A binder for this site has to cover exposed hydrophobic side chains while also accommodating the positively charged and polar groups that lie among them. The target is an archaeal AAA+ ATPase domain-containing protein, possibly just one domain of it, and the binder is a helical miniprotein of 94 residues. All structures and binding effects here are computed, not measured, and may be mistaken.

Target sequence: MVPVKVAISGQPGTGKTKTVLRIAKMVEEKFSIGGFTTHPIEEDGEIVGYNLKDFITQEEELSASVRWDVKPKVPGRNPESTPLGIRLDAVNRIATASVQKAIEESDLILVDEVGKLVSESKEFSAVLKEALKCGKPMLITMHKRSRNPLLQSIRKRDDLRTLEVTPINSAILPSKAVNILKTGMV

Starting binder: MSFLARQILKGFLDMLKFPAVKEESAAARRNGKTREFNEMFARQFLYVVEDFRREDIRGFLAGSKEAVKDPKHTPDERAAMRAVIRALEEYLAQ

Structure prediction before any mutation:
Amino acid sequence: MVPVKVAISGQPGTGKTKTVLRIAKMVEEKFSIGGFTTHPIEEDGEIVGYNLKDFITQEEELSASVRWDVKPKVPGRNPESTPLGIRLDAVNRIATASVQKAIEESDLILVDEVGKLVSESKEFSAVLKEALKCGKPMLITMHKRSRNPLLQSIRKRDDLRTLEVTPINSAILPSKAVNILKTGMV
Amino acid sequence: MSFLARQILKGFLDMLKFPAVKEESAAARRNGKTREFNEMFARQFLYVVEDFRREDIRGFLAGSKEAVKDPKHTPDERAAMRAVIRALEEYLAQ
Repeated sequence: MVPVKVAISGQPGTGKTKTVLRIAKMVEEKFSIGGFTTHPIEEDGEIVGYNLKDFITQEEELSASVRWDVKPKVPGRNPESTPLGIRLDAVNRIATASVQKAIEESDLILVDEVGKLVSESKEFSAVLKEALKCGKPMLITMHKRSRNPLLQSIRKRDDLRTLEVTPINSAILPSKAVNILKTGMV
Repeated sequence: MSFLARQILKGFLDMLKFPAVKEESAAARRNGKTREFNEMFARQFLYVVEDFRREDIRGFLAGSKEAVKDPKHTPDERAAMRAVIRALEEYLAQ
């Protein structure tokens, strides 16, 4: 079986987003890319928010914050850190909408990051399942040690290759991912 | 060796000069674990290139054998490069 989906896995702070953006840059001349990226907002070493950013339009929206006393919540950097309230409507305006558009209009679907923030949206989970079935190559990031059932089901897919980013391999791992994506693209 | 393969090899050799890699290598040396570090470094390179065609992997091996001869590399860098060479040779023997 020729893999057509690549997941970049790693511990928090190992540069998963930087890695997938480098991969995207390496393939963008031949393939249109749609989807979203996740960007933490940090203050004094703590995560205080998450911005979601549409890869095509560059529209960016704060989707989780320590300032929001709402449910559901996503954890901060450490177990004792203040959790972040999630605004699911913001998740849907950026993450859900960008992936839906990529299914329709892009060659490659970028999902950075599949994790608790976006999986709390039922709308996002449904669109992600459609993306996984639509036969397009995907580039996904996910946390290395997640017990999230959605991530576990993704890891079990026969058409997915999971690559671990580490400090030692970070500069050259994008070349492995590009090779896999190009081998699997028709 | 193709242009892409040369770029990958160059990027990999440049990893030996990254501050984080140098710090980890120096820590391994202070603890008497240079061999273990070099073997881990070689496994990371093999992990990256293992899905390439065997022809490309032979190119990485030949390129690494030429690169280790460059007098600008330090003895520690050469030891890590020799670990890569050994790992590629073992991989290709299978």

Each variant is made from the reference, the best design so far, and compared with it. Substitutions are always in the binder.

## D14E+F18W

Binder D14, in helix 1, has no steady partner, while F18, in the following loop, rests on the target's A171. What does D14E+F18W do?

The variant is predicted to bind more tightly and becomes the reference. E14 forms a salt bridge with target R22, and W18 stays on A171. Binder F3 and Q7 also gain contact with target M26, and binder V48 with target K176. Glutamate's extra methylene may bring its charge within reach of R22, but neither substitution is tested alone.

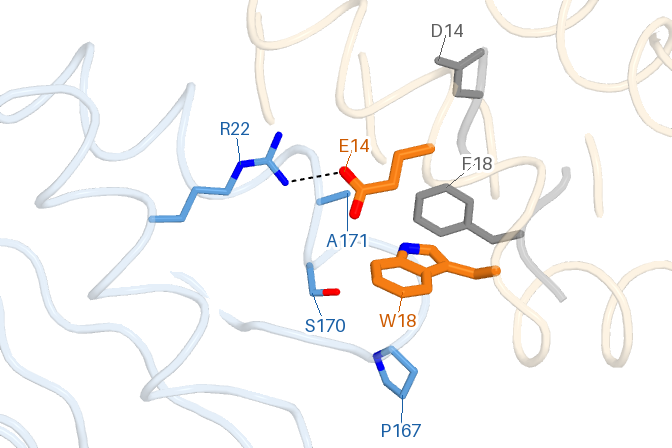
D14E+F18W near target R22, P167, S170 and A171, with old side chains gray, new ones orange and target residues blue. Throughout, dashed lines are the polar contacts of just the one model drawn; the text follows the consensus of the predictions, so the two can differ.

## F41I

In helix 3, binder F41 lies against the target's loop residue I168. How does F41I fare?

This substitution is predicted to stabilize the complex and is carried forward. I41 only grazes I168, and binder M15 loses its packing against target A171 and I172. The contacts do not explain the gain.

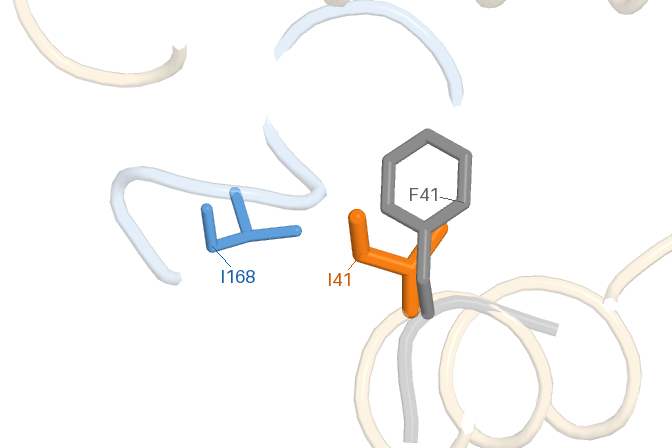
F41I beside target I168.

## L4I+Y47E

Binder L4, in helix 1, touches target S175, V178 and N179. Binder Y47, in helix 3, lies against target L173 and K176, hydrogen-bonds to the backbone of E164, and bonds to K176 through its own backbone. What follows from L4I+Y47E?

Much weaker binding is predicted, and the reference stays. The binder cannot be placed reliably on the target. Replacing a large interface ring with a carboxylate is a plausible cause, though this pair cannot separate the two effects.

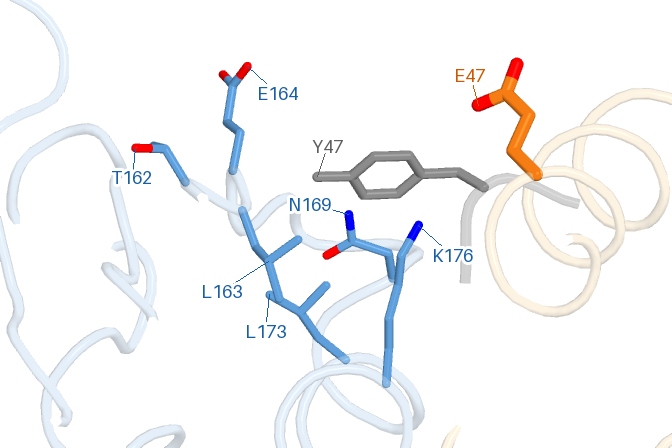
Y47E with target T162, L163, E164, N169, L173 and K176.

## I8N+D51E

Binder I8, in helix 1, sits against target I172 and S175. The binder's loop residue D51 forms salt bridges with target R161 and K176 and a backbone hydrogen bond to N179. How does I8N+D51E compare?

The pair is predicted to destabilize the complex greatly and is dropped. The binder docks differently: N8 has no lasting contact, while E51 pairs with target R22 and makes a backbone hydrogen bond to target K18. Either lost hydrophobic packing or the longer acid could have upset the original arrangement.

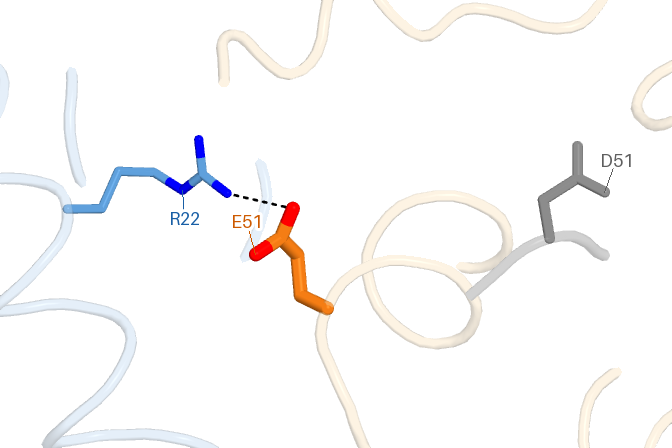
D51E and target R22, with the old binder laid onto the new pose.

## L4F+E50L

Binder L4 contacts target S175, V178 and N179, and binder E50, in helix 3, forms a salt bridge with target K176. What is the effect of L4F+E50L?

This variant is predicted to bind much more weakly and is set aside. F4 keeps V178 and N179 but loses S175, and L50 finds no steady partner. Removing a charge beside K176 probably costs something, and the ring may fit poorly at position 4, but their shares are unknown.

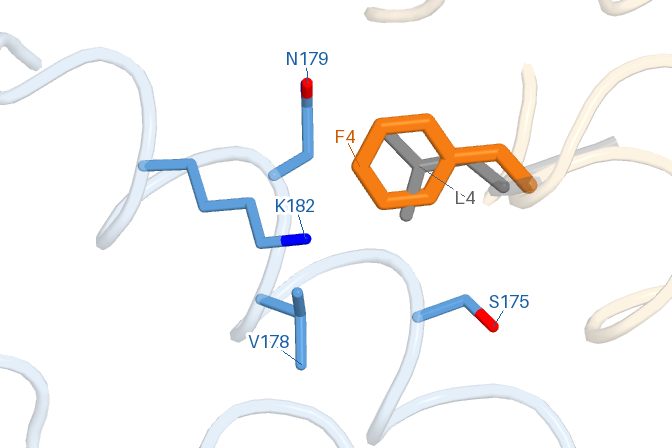
L4F with target S175, V178, N179 and K182.

## F52Y

The binder's loop residue F52 lies across target S175, K176 and N179. What happens when F52Y adds a hydroxyl?

A large destabilization is predicted, so phenylalanine stays. No dependable bound arrangement emerges to show why. The hydroxyl may lack room, or may be shielded from water without finding a hydrogen-bond partner.

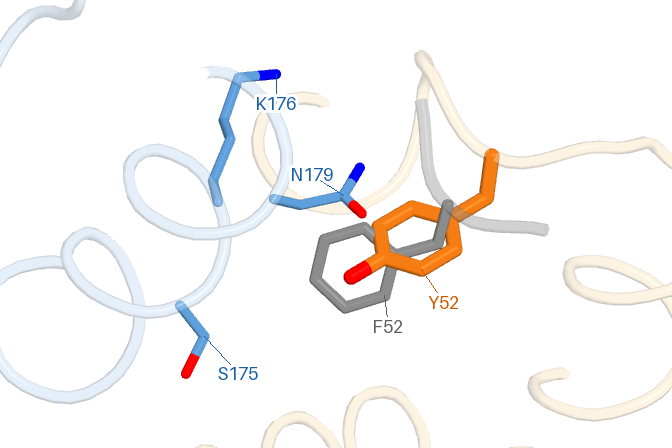
F52Y with target S175, K176 and N179.

## V48T

Binder V48, in helix 3, nestles among target I172, L173 and K176. How does V48T, which swaps a methyl for a hydroxyl, affect binding?

The binder is predicted to bind far more weakly, and valine is retained. T48 touches only K176. Binder W18 gains contact with target S170, while binder Y47 loses its bond to target E164. Since threonine and valine are similar in shape, the likely problem is polarity against the hydrophobic I172 and L173.

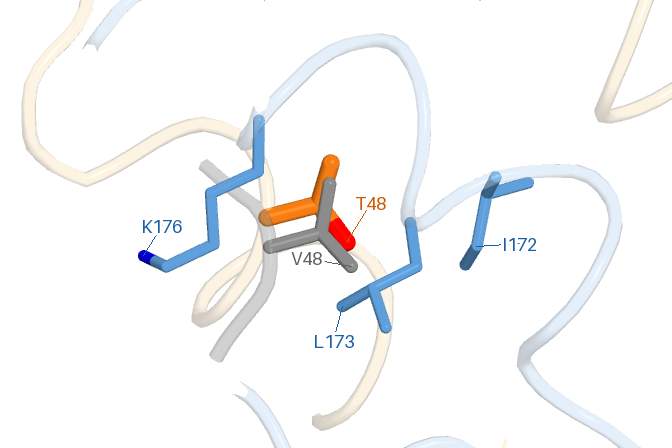
V48T with target I172, L173 and K176.

## Y47E

Binder Y47 rests on target L173 and K176 and has hydrogen bonds to E164 and K176. What does Y47E do by itself?

It is predicted to destabilize the complex severely and is not kept. Of those contacts, E47 retains only the backbone bond to K176. Binder Q44 leaves target N169 to bond with T166, and binder M15 gains contact with target A171. A negative charge apparently cannot replace the ring's packing, even beside a lysine. This substitution could thus account for the result of L4I+Y47E.

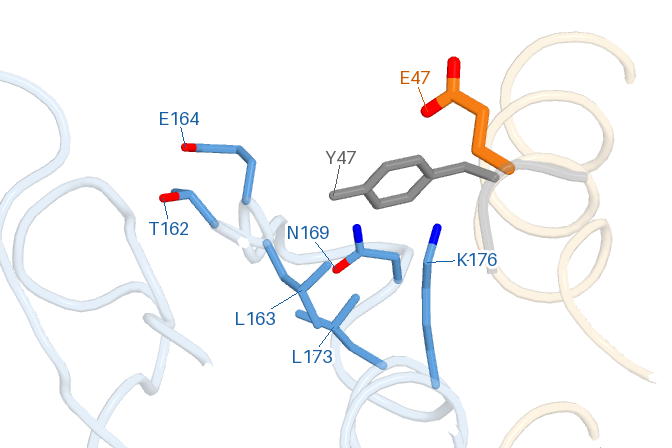
Y47E among target T162, L163, E164, N169, L173 and K176.

## M40W+V48W

Along helix 3, binder M40 touches target I168, and binder V48 meets target I172, L173 and K176. What comes of M40W+V48W?

The prediction is far weaker binding, leaving the reference unchanged. The variant has no trustworthy docked position. Tryptophan may overfill the space that valine occupies, although M40W could also contribute.

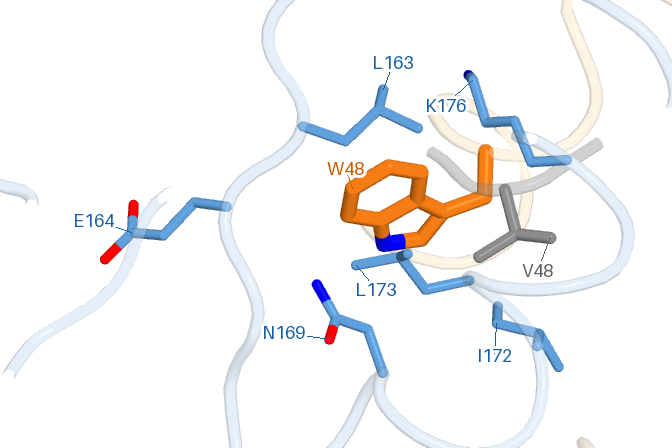
V48W with target L163, E164, N169, I172, L173 and K176.

## M15W

Binder M15, in helix 1, only brushes target I168 and A171. How does the complex respond to M15W?

It is predicted to be strongly destabilized, so methionine remains. The binder's placement becomes uncertain, leaving no new contacts to read. Light contact need not mean spare room, and a rigid indole may not fit where a flexible chain does.

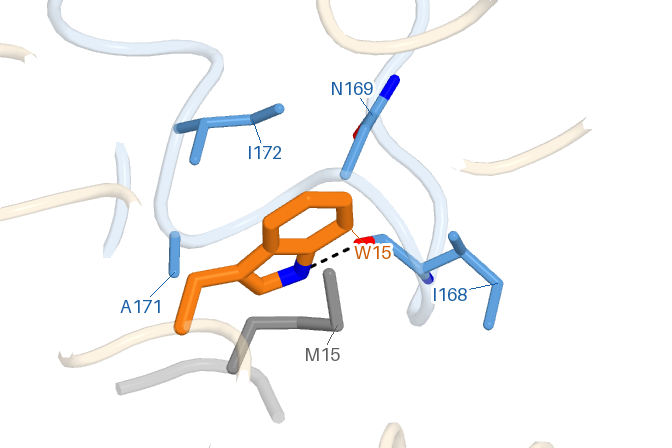
M15W with target I168, N169, A171 and I172.

## E24Y+Q44V

Binder E24, in helix 2, grazes target I168. Binder Q44, in helix 3, both touches and hydrogen-bonds to target N169. Where does E24Y+Q44V lead?

The variant is predicted to bind more weakly and is dropped. Y24 settles against I168, and V44 still touches N169 but cannot make the side-chain hydrogen bond. Binder Y47 also loses its bond to target E164. The lost polar pairing may outweigh the added packing, though neither substitution is isolated.

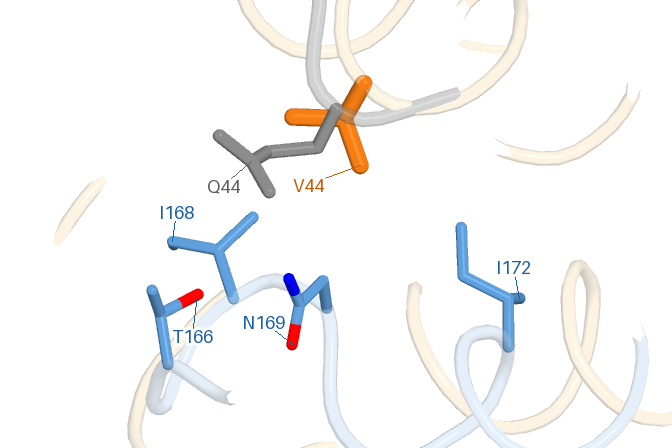
Q44V with target T166, I168, N169 and I172.

## Y47I

Binder Y47 spans target L173 and K176 and reaches the backbone of E164. What does Y47I do here?

Isoleucine is predicted to destabilize the complex greatly, and tyrosine stays. No reliable binding mode is found. Taken with Y47E, this suggests that the position needs tyrosine's reach or flat ring, which neither charge nor hydrophobicity alone supplies.

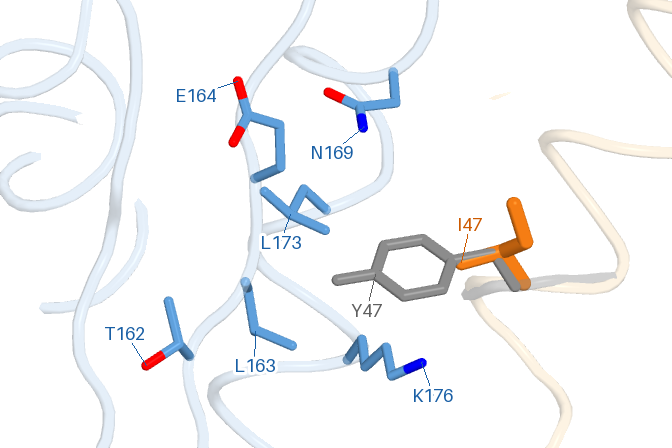
Y47I with target T162, L163, E164, N169, L173 and K176.

## F3L

Near the start of helix 1, binder F3 leans on target M26. How does F3L compare?

Weaker binding is predicted, so F3 is retained. L3 makes no consistent contact, and neighboring L4 loses its hold on target N179. Leucine is probably too short to reach the methionine, whose sulfur-containing chain packs well against aromatic rings.

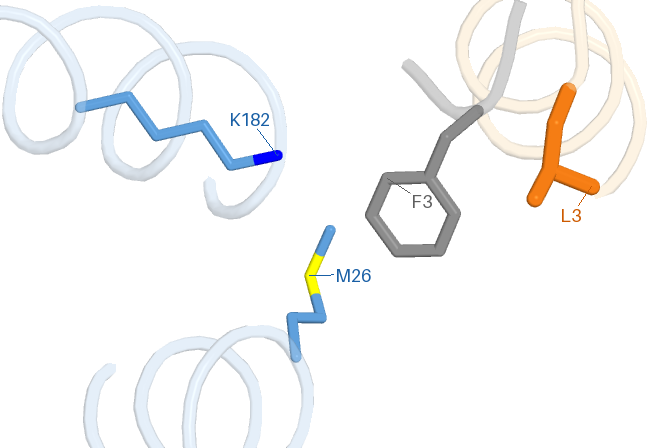
F3L with target M26 and K182.

## I8L

Binder I8 lies against target I172 and S175. What happens when I8L moves the side chain's branch point?

The variant is predicted to bind more tightly and becomes the reference. L8 keeps both contacts and adds a backbone hydrogen bond to S175, while binder V21 gains contact with target I168. Leucine generally suits helices better than isoleucine and may seat helix 1 more comfortably. Binder Y47 loses its bond to target E164, so that bond appears dispensable.

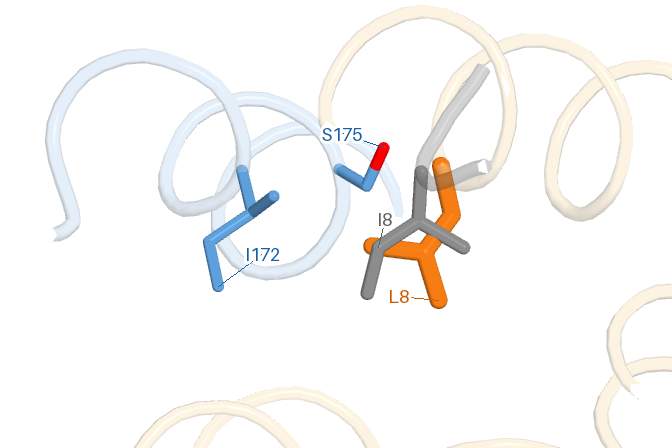
I8L with target I172 and S175.

## L4I+W18S

Binder L4 touches target S175, V178 and N179, while binder W18 rests on target S170 and A171. What results from L4I+W18S?

The pair is predicted to stabilize the complex and is kept. I4 holds S175 and V178, and S18 has no steady partner. Binder A20 gains contact with target P167, while binder Q44 and Y47 lose packing against target N169 and L173, respectively. A small loop residue might let helix 2 settle closer, but the contacts do not clearly explain the gain, and neither substitution can take sole credit.

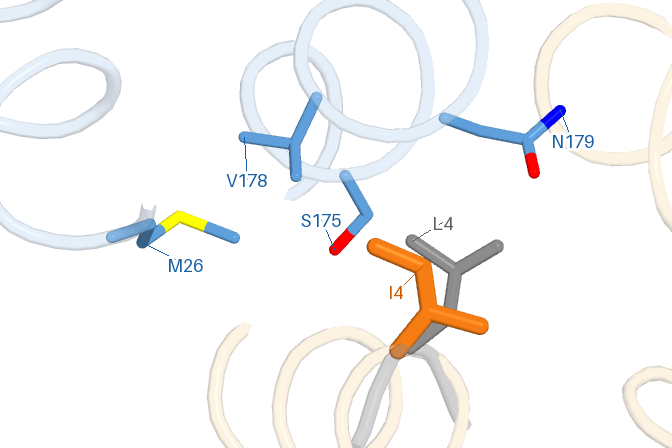
L4I with target M26, S175, V178 and N179.

## What the predictions favor

The best design combines L4I+I8L+D14E+F18S+F41I. It is predicted to bind much more tightly than the starting binder, with a confidently modelled interface.

Its sequence: MSFIARQLLKGFLEMLKSPAVKEESAAARRNGKTREFNEMIARQFLYVVEDFRREDIRGFLAGSKEAVKDPKHTPDERAAMRAVIRALEEYLAQ

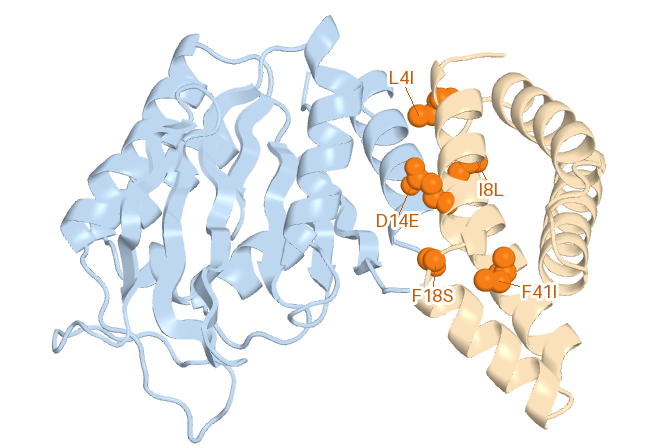
The whole final complex, with the target pale blue, the binder pale orange and side chains that differ from the start as orange spheres.

The predictions favor a closely fitted hydrophobic center. Binder L8, M15, F45 and V48 cover target I172, and binder M15, V21, E24 and M40 surround target I168. Aromatic rings are preferred at binder F3, against target M26, at Y47, against target K176, and at F52, against target S175 and N179. A branched aliphatic chain suits binder position 4, while positions 18 and 41 need no ring.

Around this center, the favored design pairs acids with the target's basic residues: binder E14 with R22, and binder E50 and D51 with R161 and K176. Binder Q44 supplies a hydrogen bond to target N169. These polar positions change only in double substitutions, so their individual value is less certain.

The predictions argue against polarity at binder position 48, tryptophan at 15, a hydroxyl on F52, and removing the ring at 3 or 47. Paired substitutions also cast doubt on a polar residue at 8 and on added bulk at 40 and 48.